Student: The target is a DUF718 domain-containing protein from Pseudomonadota.

Target sequence: MAKFMNVVRTTVKADCHDEFLEHHSKLSKYDGLLSQFLIQTGDYSYCFVAIWESESDLIKARPLMIEFLNAVRHMMEEISPELGVTDPVSGPVIFEQ

Starting antibody Fv, with heavy (HC) and light (LC) chains each numbered sequentially: VH: QVQLQESGPGLVKPSETLSLTCTVSGFTEPNADRHWVRQAPGKGLEWLGVIASSGATIYNTPFTSRLTISVDTSKNQFSLKLSSVTAADTAVYYCARSINQENIHWGQGTLVTVSS VL: EIVLTQSPDFQSVTPKEKVTITCRASQSILSALHWYQQKPDQSPKLLIKHASYLESGIPSRFSGSGSGTDFTLTINSLEAEDAATYYCQQSYSWPFTFGQGTKLEIK

Predicted starting complex, target first:
Amino acid sequence: MAKFMNVVRTTVKADCHDEFLEHHSKLSKYDGLLSQFLIQTGDYSYCFVAIWESESDLIKARPLMIEFLNAVRHMMEEISPELGVTDPVSGPVIFEQ
Amino acid sequence: QVQLQESGPGLVKPSETLSLTCTVSGFTEPNADRHWVRQAPGKGLEWLGVIASSGATIYNTPFTSRLTISVDTSKNQFSLKLSSVTAADTAVYYCARSINQENIHWGQGTLVTVSS
Amino acid sequence: EIVLTQSPDFQSVTPKEKVTITCRASQSILSALHWYQQKPDQSPKLLIKHASYLESGIPSRFSGSGSGTDFTLTINSLEAEDAATYYCQQSYSWPFTFGQGTKLEIK
Repeated sequence: MAKFMNVVRTTVKADCHDEFLEHHSKLSKYDGLLSQFLIQTGDYSYCFVAIWESESDLIKARPLMIEFLNAVRHMMEEISPELGVTDPVSGPVIFEQ
Repeated sequence: QVQLQESGPGLVKPSETLSLTCTVSGFTEPNADRHWVRQAPGKGLEWLGVIASSGATIYNTPFTSRLTISVDTSKNQFSLKLSSVTAADTAVYYCARSINQENIHWGQGTLVTVSS
Repeated sequence: EIVLTQSPDFQSVTPKEKVTITCRASQSILSALHWYQQKPDQSPKLLIKHASYLESGIPSRFSGSGSGTDFTLTINSLEAEDAATYYCQQSYSWPFTFGQGTKLEIK
């Protein structure tokens, strides 16, 4: 089975920046999670990246990851009515070096 | 603004295949999950299945042998096929689209009657 | 399969009163519980996601609470337009399931 990756982009409200980062210092470890990263892509813009052994591992963890995200939804800017506060994308890893 | 519209025959004979298409217009998102839900007259909502953005399909247990959900991203469409229908499959069928189990948008629903 | 049981099945209510609808899950579903409103001949409309997060455009008189197995939808000052059937739905595990519905009517 191929490794699987999920990526979530978000923009944080300026006055919530420190709280947002403090919350993410408490990231949980999940079964099948290989690596996770929070990268800064702008002054208040972030991209969360997680790499999984399989898609099924991500699916099992998703309710717990959503619980983690729920605590900070109020800190994030709405991207659009269709997306809400997060812009997620995921897929199988098709090339790795 | 996203809009979803179901289309297909409103009358299907017993033992035949019920076939519906959902057309998505407005804002389209390739990383969406695409759902089918139904509601028998006077009854509650019943989730039929989903095709996830990855292409993975999950069907509700009673439908695993009869249900096929597929997607045509080039036409912004996804479809439902339910084989070997009976009168118990008479319902309003809804398509729906969500992103990461959130921000769900529903179609208007289409009544499909299974009758001789 | 996770069974969601709503209470009450039916309630006749007076405008401006507070209404409480409950949903009990057959096992813990964390906060993966959503509330829908459905009016006759209409598609379901999402009110509350993840137990307590109000969907954009929904009036603030609607609120949700709970986690684990016990969840509550509250309408703090009922308006006539709130007459509808309300469903809870879980997204904790597949297959996704709905509660049986709670019908609210205006006295």

Tutor: Each variant's structure and change in binding are computed, not measured.

Student: What happens in the first round, LC His50 to Tyr?

Tutor: It comes out behind in the prediction. In CDR-L2, LC His50 rests against target Ile66 and Asn70 and hydrogen-bonds to target Arg73. The larger tyrosine may not fit there, but the variant has no reliable pose to inspect. The starting design remains the baseline.

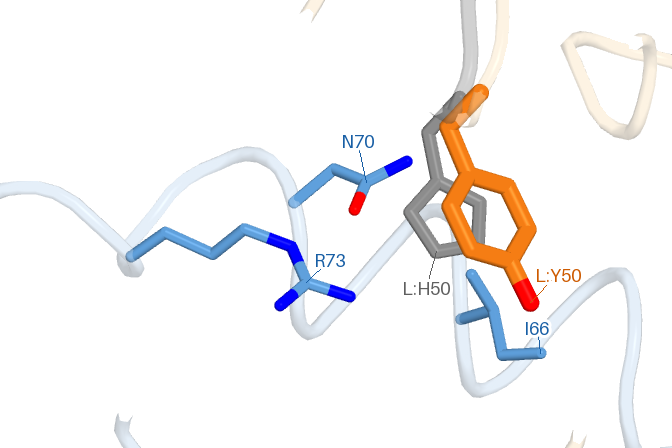
LC His50 to Tyr near target Ile66, Asn70 and Arg73, with the old side chain gray, the new one orange and target residues blue. Here and below, any dashes link polar atoms that lie close in one sampled model; the text follows the consensus of the predictions, so the two can differ.

Student: And HC Glu102 to Tyr?

Tutor: The prediction is about level, so the baseline stays. This CDR-H3 position loses its salt bridge to target Arg73, and tyrosine finds no lasting partner. The pose shifts, shedding contacts with target Glu82 and Pro88, while a new salt bridge from HC Asp33 to target Arg62 may compensate.

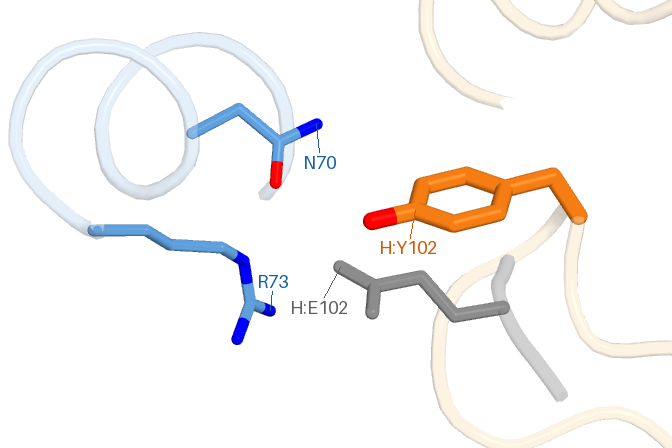
HC Glu102 to Tyr near target Asn70 and Arg73, with the old binder laid onto the new pose.

Student: What about HC Asn100 to Trp together with LC His50 to Leu?

Tutor: That pair falls behind in the prediction and is dropped. HC Asn100, in CDR-H3, hydrogen-bonds to target Arg62 and lies against target Pro88. Leucine cannot reproduce the hydrogen bond of LC His50, which may matter, but without a dependable pose or separate swaps, the cause stays open.

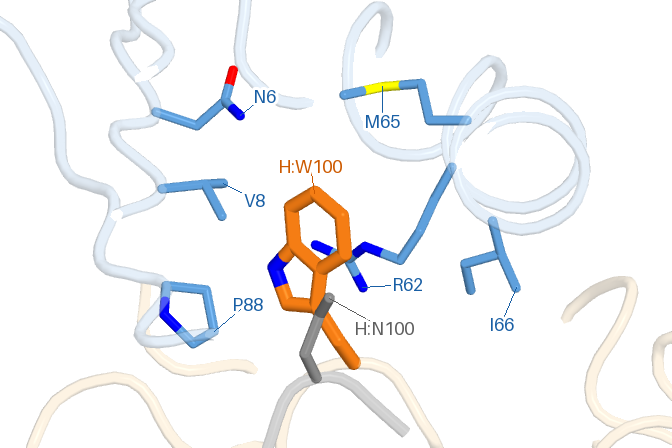
HC Asn100 to Trp among target Asn6, Arg62, Met65 and Pro88.

Student: How does HC Gln101 to Asp fare?

Tutor: It roughly ties with the baseline and is not kept. This CDR-H3 residue still leans on target Arg62 and now forms a salt bridge with it. However, the pose moves, losing contacts with target Glu82 and bringing HC Asp33 near the similarly charged target Glu55, which may cancel the benefit.

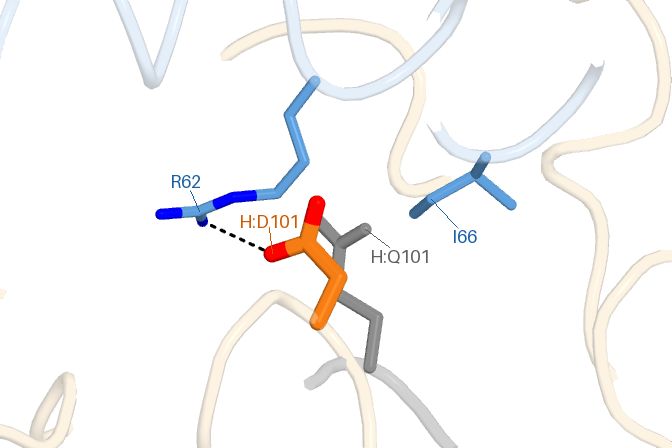
HC Gln101 to Asp beside target Arg62 and Ile66.

Student: What does LC Ala32 to Pro do?

Tutor: It comes out far behind in the prediction, so alanine stays. LC Ala32 has no stable target contact and the variant cannot be placed reliably, so contacts don't explain this. Proline restricts the backbone and might distort CDR-L1, where neighboring LC Leu30 and Ser31 both engage target Glu67.

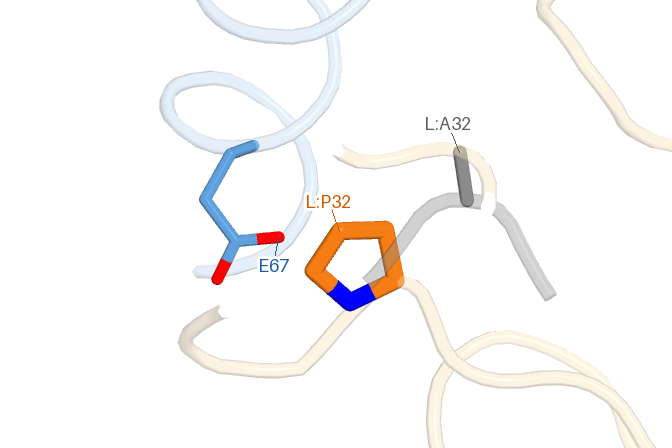
LC Ala32 to Pro near target Glu67.

Student: And LC Tyr53 to Phe?

Tutor: This swap comes out ahead in the prediction and sets a new baseline. The CDR-L2 ring still lies against target Asn70 and Arg73, but without its hydroxyl it loses a hydrogen bond to the target's Asn70 backbone. The bond from HC Asn100 to target Arg62 also disappears. Those losses don't explain a gain, though they suggest the ring matters more here than the hydroxyl.

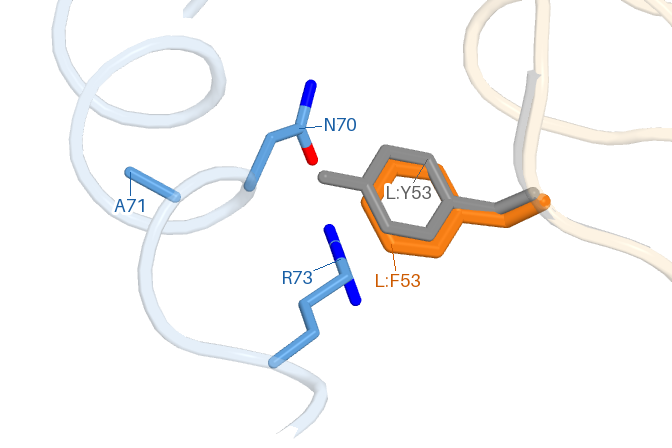
LC Tyr53 to Phe beside target Asn70, Ala71 and Arg73.

Student: What comes of HC Ala52 to Leu?

Tutor: The prediction puts it ahead, and it is carried forward. Alanine at this CDR-H2 position makes no consistent contact, whereas leucine just reaches target Glu55 and Ile59. A longer nonpolar side chain plausibly helps by covering a little of that isoleucine on the target's helix.

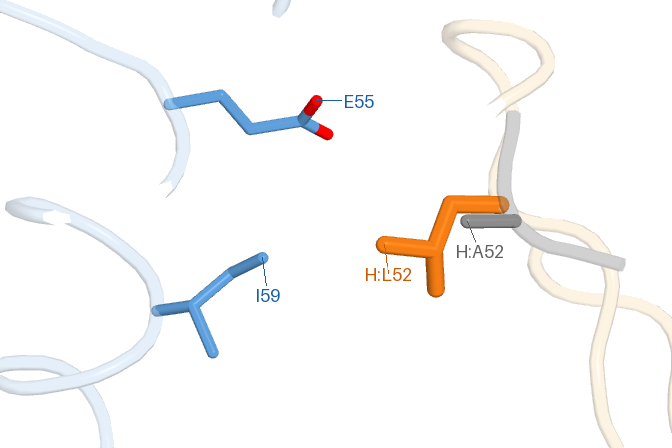
HC Ala52 to Leu near target Glu55 and Ile59.

Student: How about HC Glu29 to His?

Tutor: Histidine comes out ahead in the prediction and joins the baseline. The CDR-H1 glutamate has no regular partner, but histidine hydrogen-bonds to target Asp87 and the backbone of target Pro88. Offering a donor in place of a negative charge probably suits this acidic stretch, even though HC Asn103 loses touch with target Glu82.

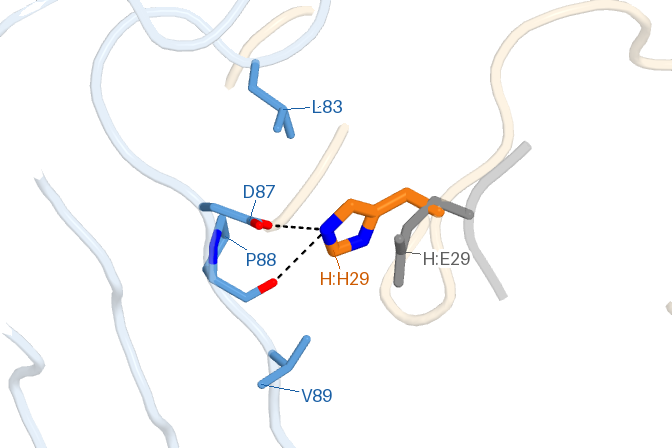
HC Glu29 to His beside target Leu83, Asp87, Pro88 and Val89.

Student: What if a round combines HC Asn31 to Gly with LC Trp94 to Tyr?

Tutor: Together they move ahead in the prediction, and both are kept. In CDR-H1, glycine gives up packing with target Val89 and hydrogen bonds to target Ser90, and only grazes target Pro88. In CDR-L3, tyrosine settles against target Ile59, which tryptophan merely brushes.

Elsewhere, HC His29 trades its backbone hydrogen bond for packing against target Leu83 and Pro88, and HC Ser54 meets target Phe4. Smaller residues may let the surfaces fit more closely, but neither swap can be credited alone.

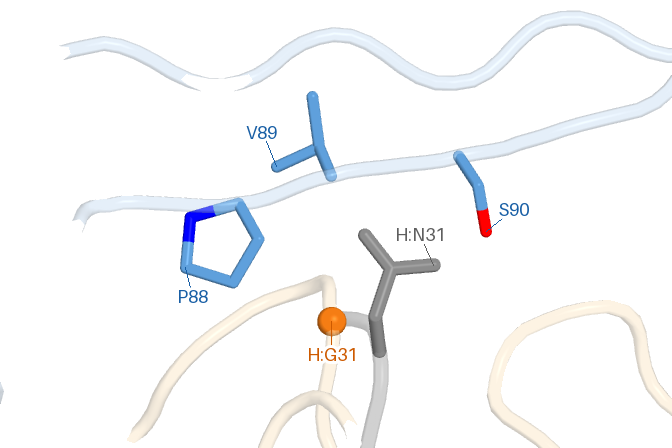
HC Asn31 to Gly near target Pro88, Val89 and Ser90.

Student: Does HC Pro30 to Ser change anything?

Tutor: The prediction hardly moves, and proline stays. Either residue only skims target Val89, suggesting that this CDR-H1 position depends little on proline's rigidity.

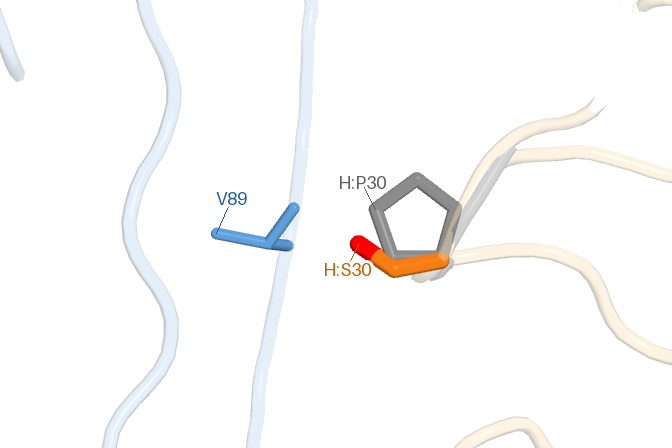
HC Pro30 to Ser near target Val89.

Student: And HC Ala56 to Arg with HC Gln101 to His?

Tutor: They come out about even with the baseline, so neither is adopted. In CDR-H2, arginine turns a faint contact with target Glu55 into a salt bridge, lies along target Ile59 and hydrogen-bonds to target Ser56. Histidine preserves glutamine's packing against target Arg62 and Ile66, while LC Leu30 loses target Pro63. The cost of pulling a flexible, charged arginine out of water may offset its new contacts.

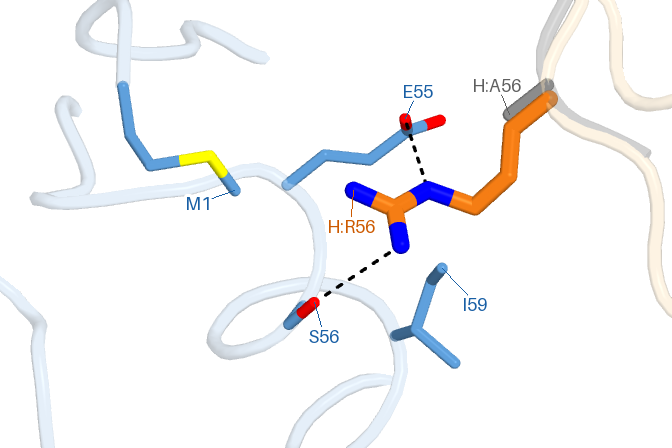
HC Ala56 to Arg beside target Glu55, Ser56 and Ile59.

Student: Where do HC His29 to Trp and HC Leu52 to Met land?

Tutor: Behind in the prediction, leaving the baseline as it is. Methionine sits more fully against target Ile59, but tryptophan exchanges histidine's contacts with target Leu83, Asp87 and Pro88 for packing against target Val89. Losing the hydrogen bond to the aspartate is a plausible cause, though this round doesn't separate the swaps.

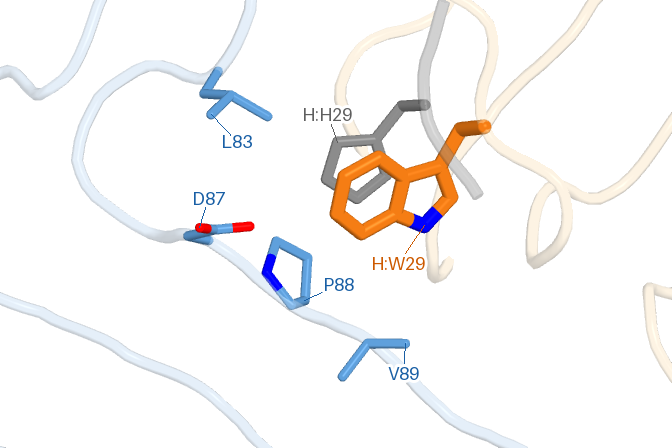
HC His29 to Trp near target Leu83, Asp87, Pro88 and Val89.

Student: What about HC Asn100 to Trp by itself?

Tutor: It is level in the prediction and is not kept. Asparagine, which in this baseline again hydrogen-bonds to target Arg62, gives way to a ring that retains packing with target Arg62 and Pro88 and adds target Asn6 and Met65. Broader packing may repay the lost bond. This hints that LC His50 to Leu is the trouble in the earlier pair, although the baselines differ.

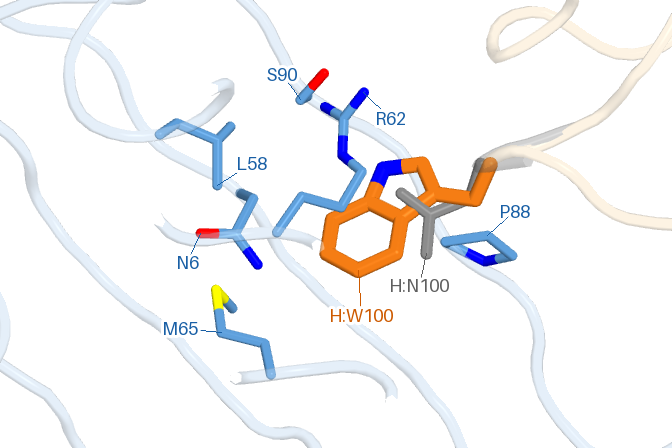
HC Asn100 to Trp among target Asn6, Arg62, Met65 and Pro88.

Student: And HC Gln101 to Asp on the present baseline?

Tutor: Again the prediction is about even, so glutamine remains. The shorter aspartate makes only glancing contact with target Arg62 and Ile66, where glutamine packs, and this time forms no salt bridge. A negative charge here shows no predicted advantage in either setting.

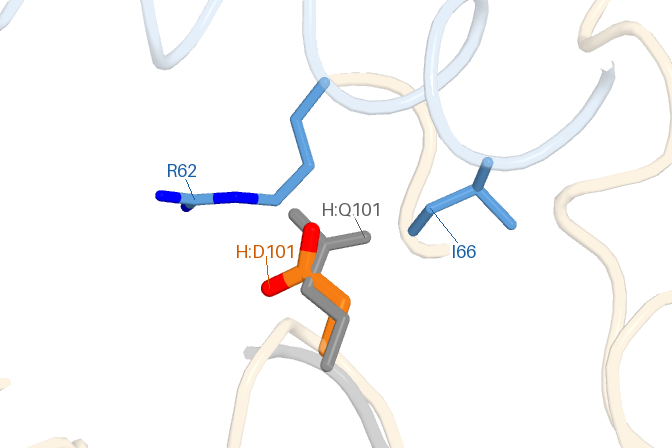
HC Gln101 to Asp near target Arg62 and Ile66.

Student: How does LC Phe96 to Tyr do?

Tutor: It makes no real difference to the prediction and is left out. Neither ring at this CDR-L3 position holds a contact with the target, so the added hydroxyl apparently has nothing to engage there.

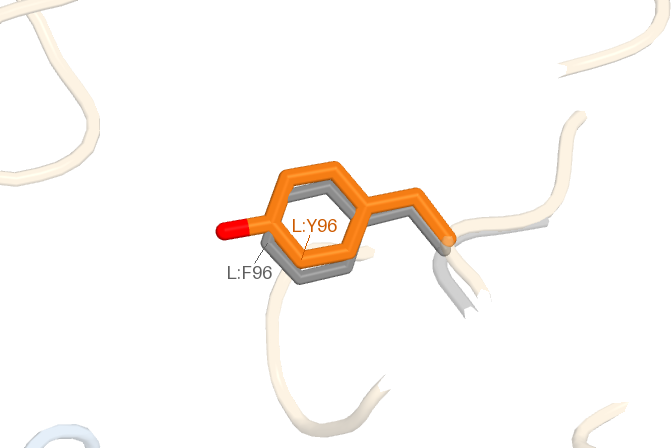
LC Phe96 to Tyr, with no target residue close enough to draw.

Student: What happens with HC Gly31 to Trp plus HC Ser54 to Asn?

Tutor: The pair comes out behind in the prediction and is set aside. Tryptophan spreads over target Pro88, Val89 and Ser90, hydrogen-bonding to the serine, but HC His29 loses its packing with target Pro88. In CDR-H2, asparagine keeps the hydrogen bond to target Glu55 yet loses target Phe4. Either larger residue could be disturbing the fit.

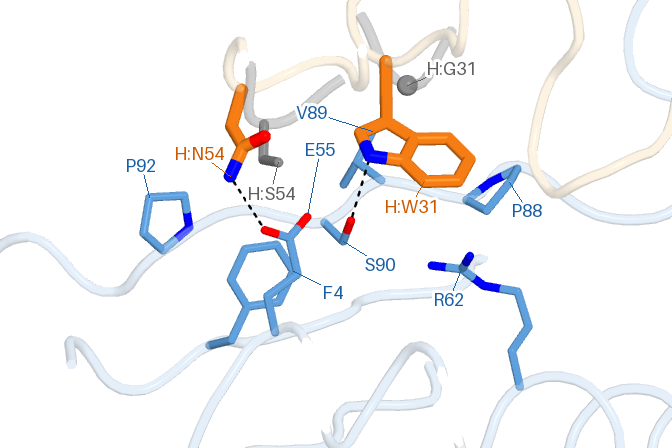
HC Gly31 to Trp and HC Ser54 to Asn, with target Phe4, Glu55, Pro88, Val89 and Ser90.

Student: And HC Gly31 to Ala?

Tutor: The prediction is essentially unchanged, so glycine stays. Alanine rests more fully against target Pro88, and LC Lys49 no longer sits near the similarly charged target Arg73. There seems to be room for a methyl group, but no clear reward.

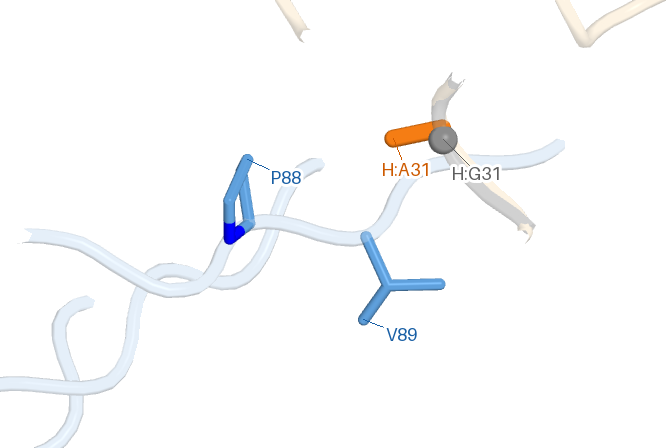
HC Gly31 to Ala beside target Pro88 and Val89.

Student: Which design is best overall?

Tutor: The baseline carrying HC Glu29 to His, HC Asn31 to Gly, HC Ala52 to Leu, LC Tyr53 to Phe and LC Trp94 to Tyr. It comes out far ahead of the start in the prediction, with a confidently modelled interface.

Its sequence: VH: QVQLQESGPGLVKPSETLSLTCTVSGFTHPGADRHWVRQAPGKGLEWLGVILSSGATIYNTPFTSRLTISVDTSKNQFSLKLSSVTAADTAVYYCARSINQENIHWGQGTLVTVSS VL: EIVLTQSPDFQSVTPKEKVTITCRASQSILSALHWYQQKPDQSPKLLIKHASFLESGIPSRFSGSGSGTDFTLTINSLEAEDAATYYCQQSYSYPFTFGQGTKLEIK

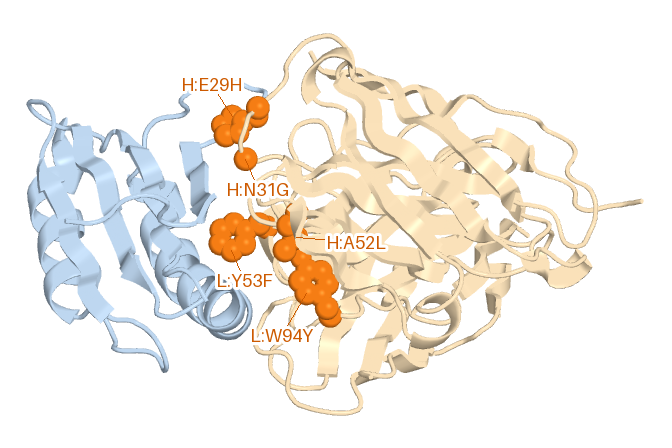
The whole final complex, with the target pale blue, the binder pale orange and side chains that differ from the start as orange spheres.

Student: So what does this target want from a binder?

Tutor: Along the target's helices, the predictions favor moderately sized rings and nonpolar packing: LC His50 and Phe53 around target Asn70 and Arg73, and LC Tyr94 and HC Leu52 at target Ile59. LC Leu30, Ser31 and Tyr92 cover the stretch from target Pro63 to Glu67, though they are never varied. At target Asp87 and Pro88, the predictions favor a compact hydrogen-bond donor, HC His29, with glycine or alanine at HC position 31.

HC Asn100, Gln101 and Glu102 engage target Arg62 or Arg73, but each tolerates a replacement without predicted gain. The predictions argue against proline at LC position 32 and tyrosine at LC position 50. Paired swaps also cast doubt on leucine at LC position 50 and tryptophan at HC positions 29 and 31. Overall, they favor modest side chains that preserve their neighbors' packing over bulky ones that simply add contacts.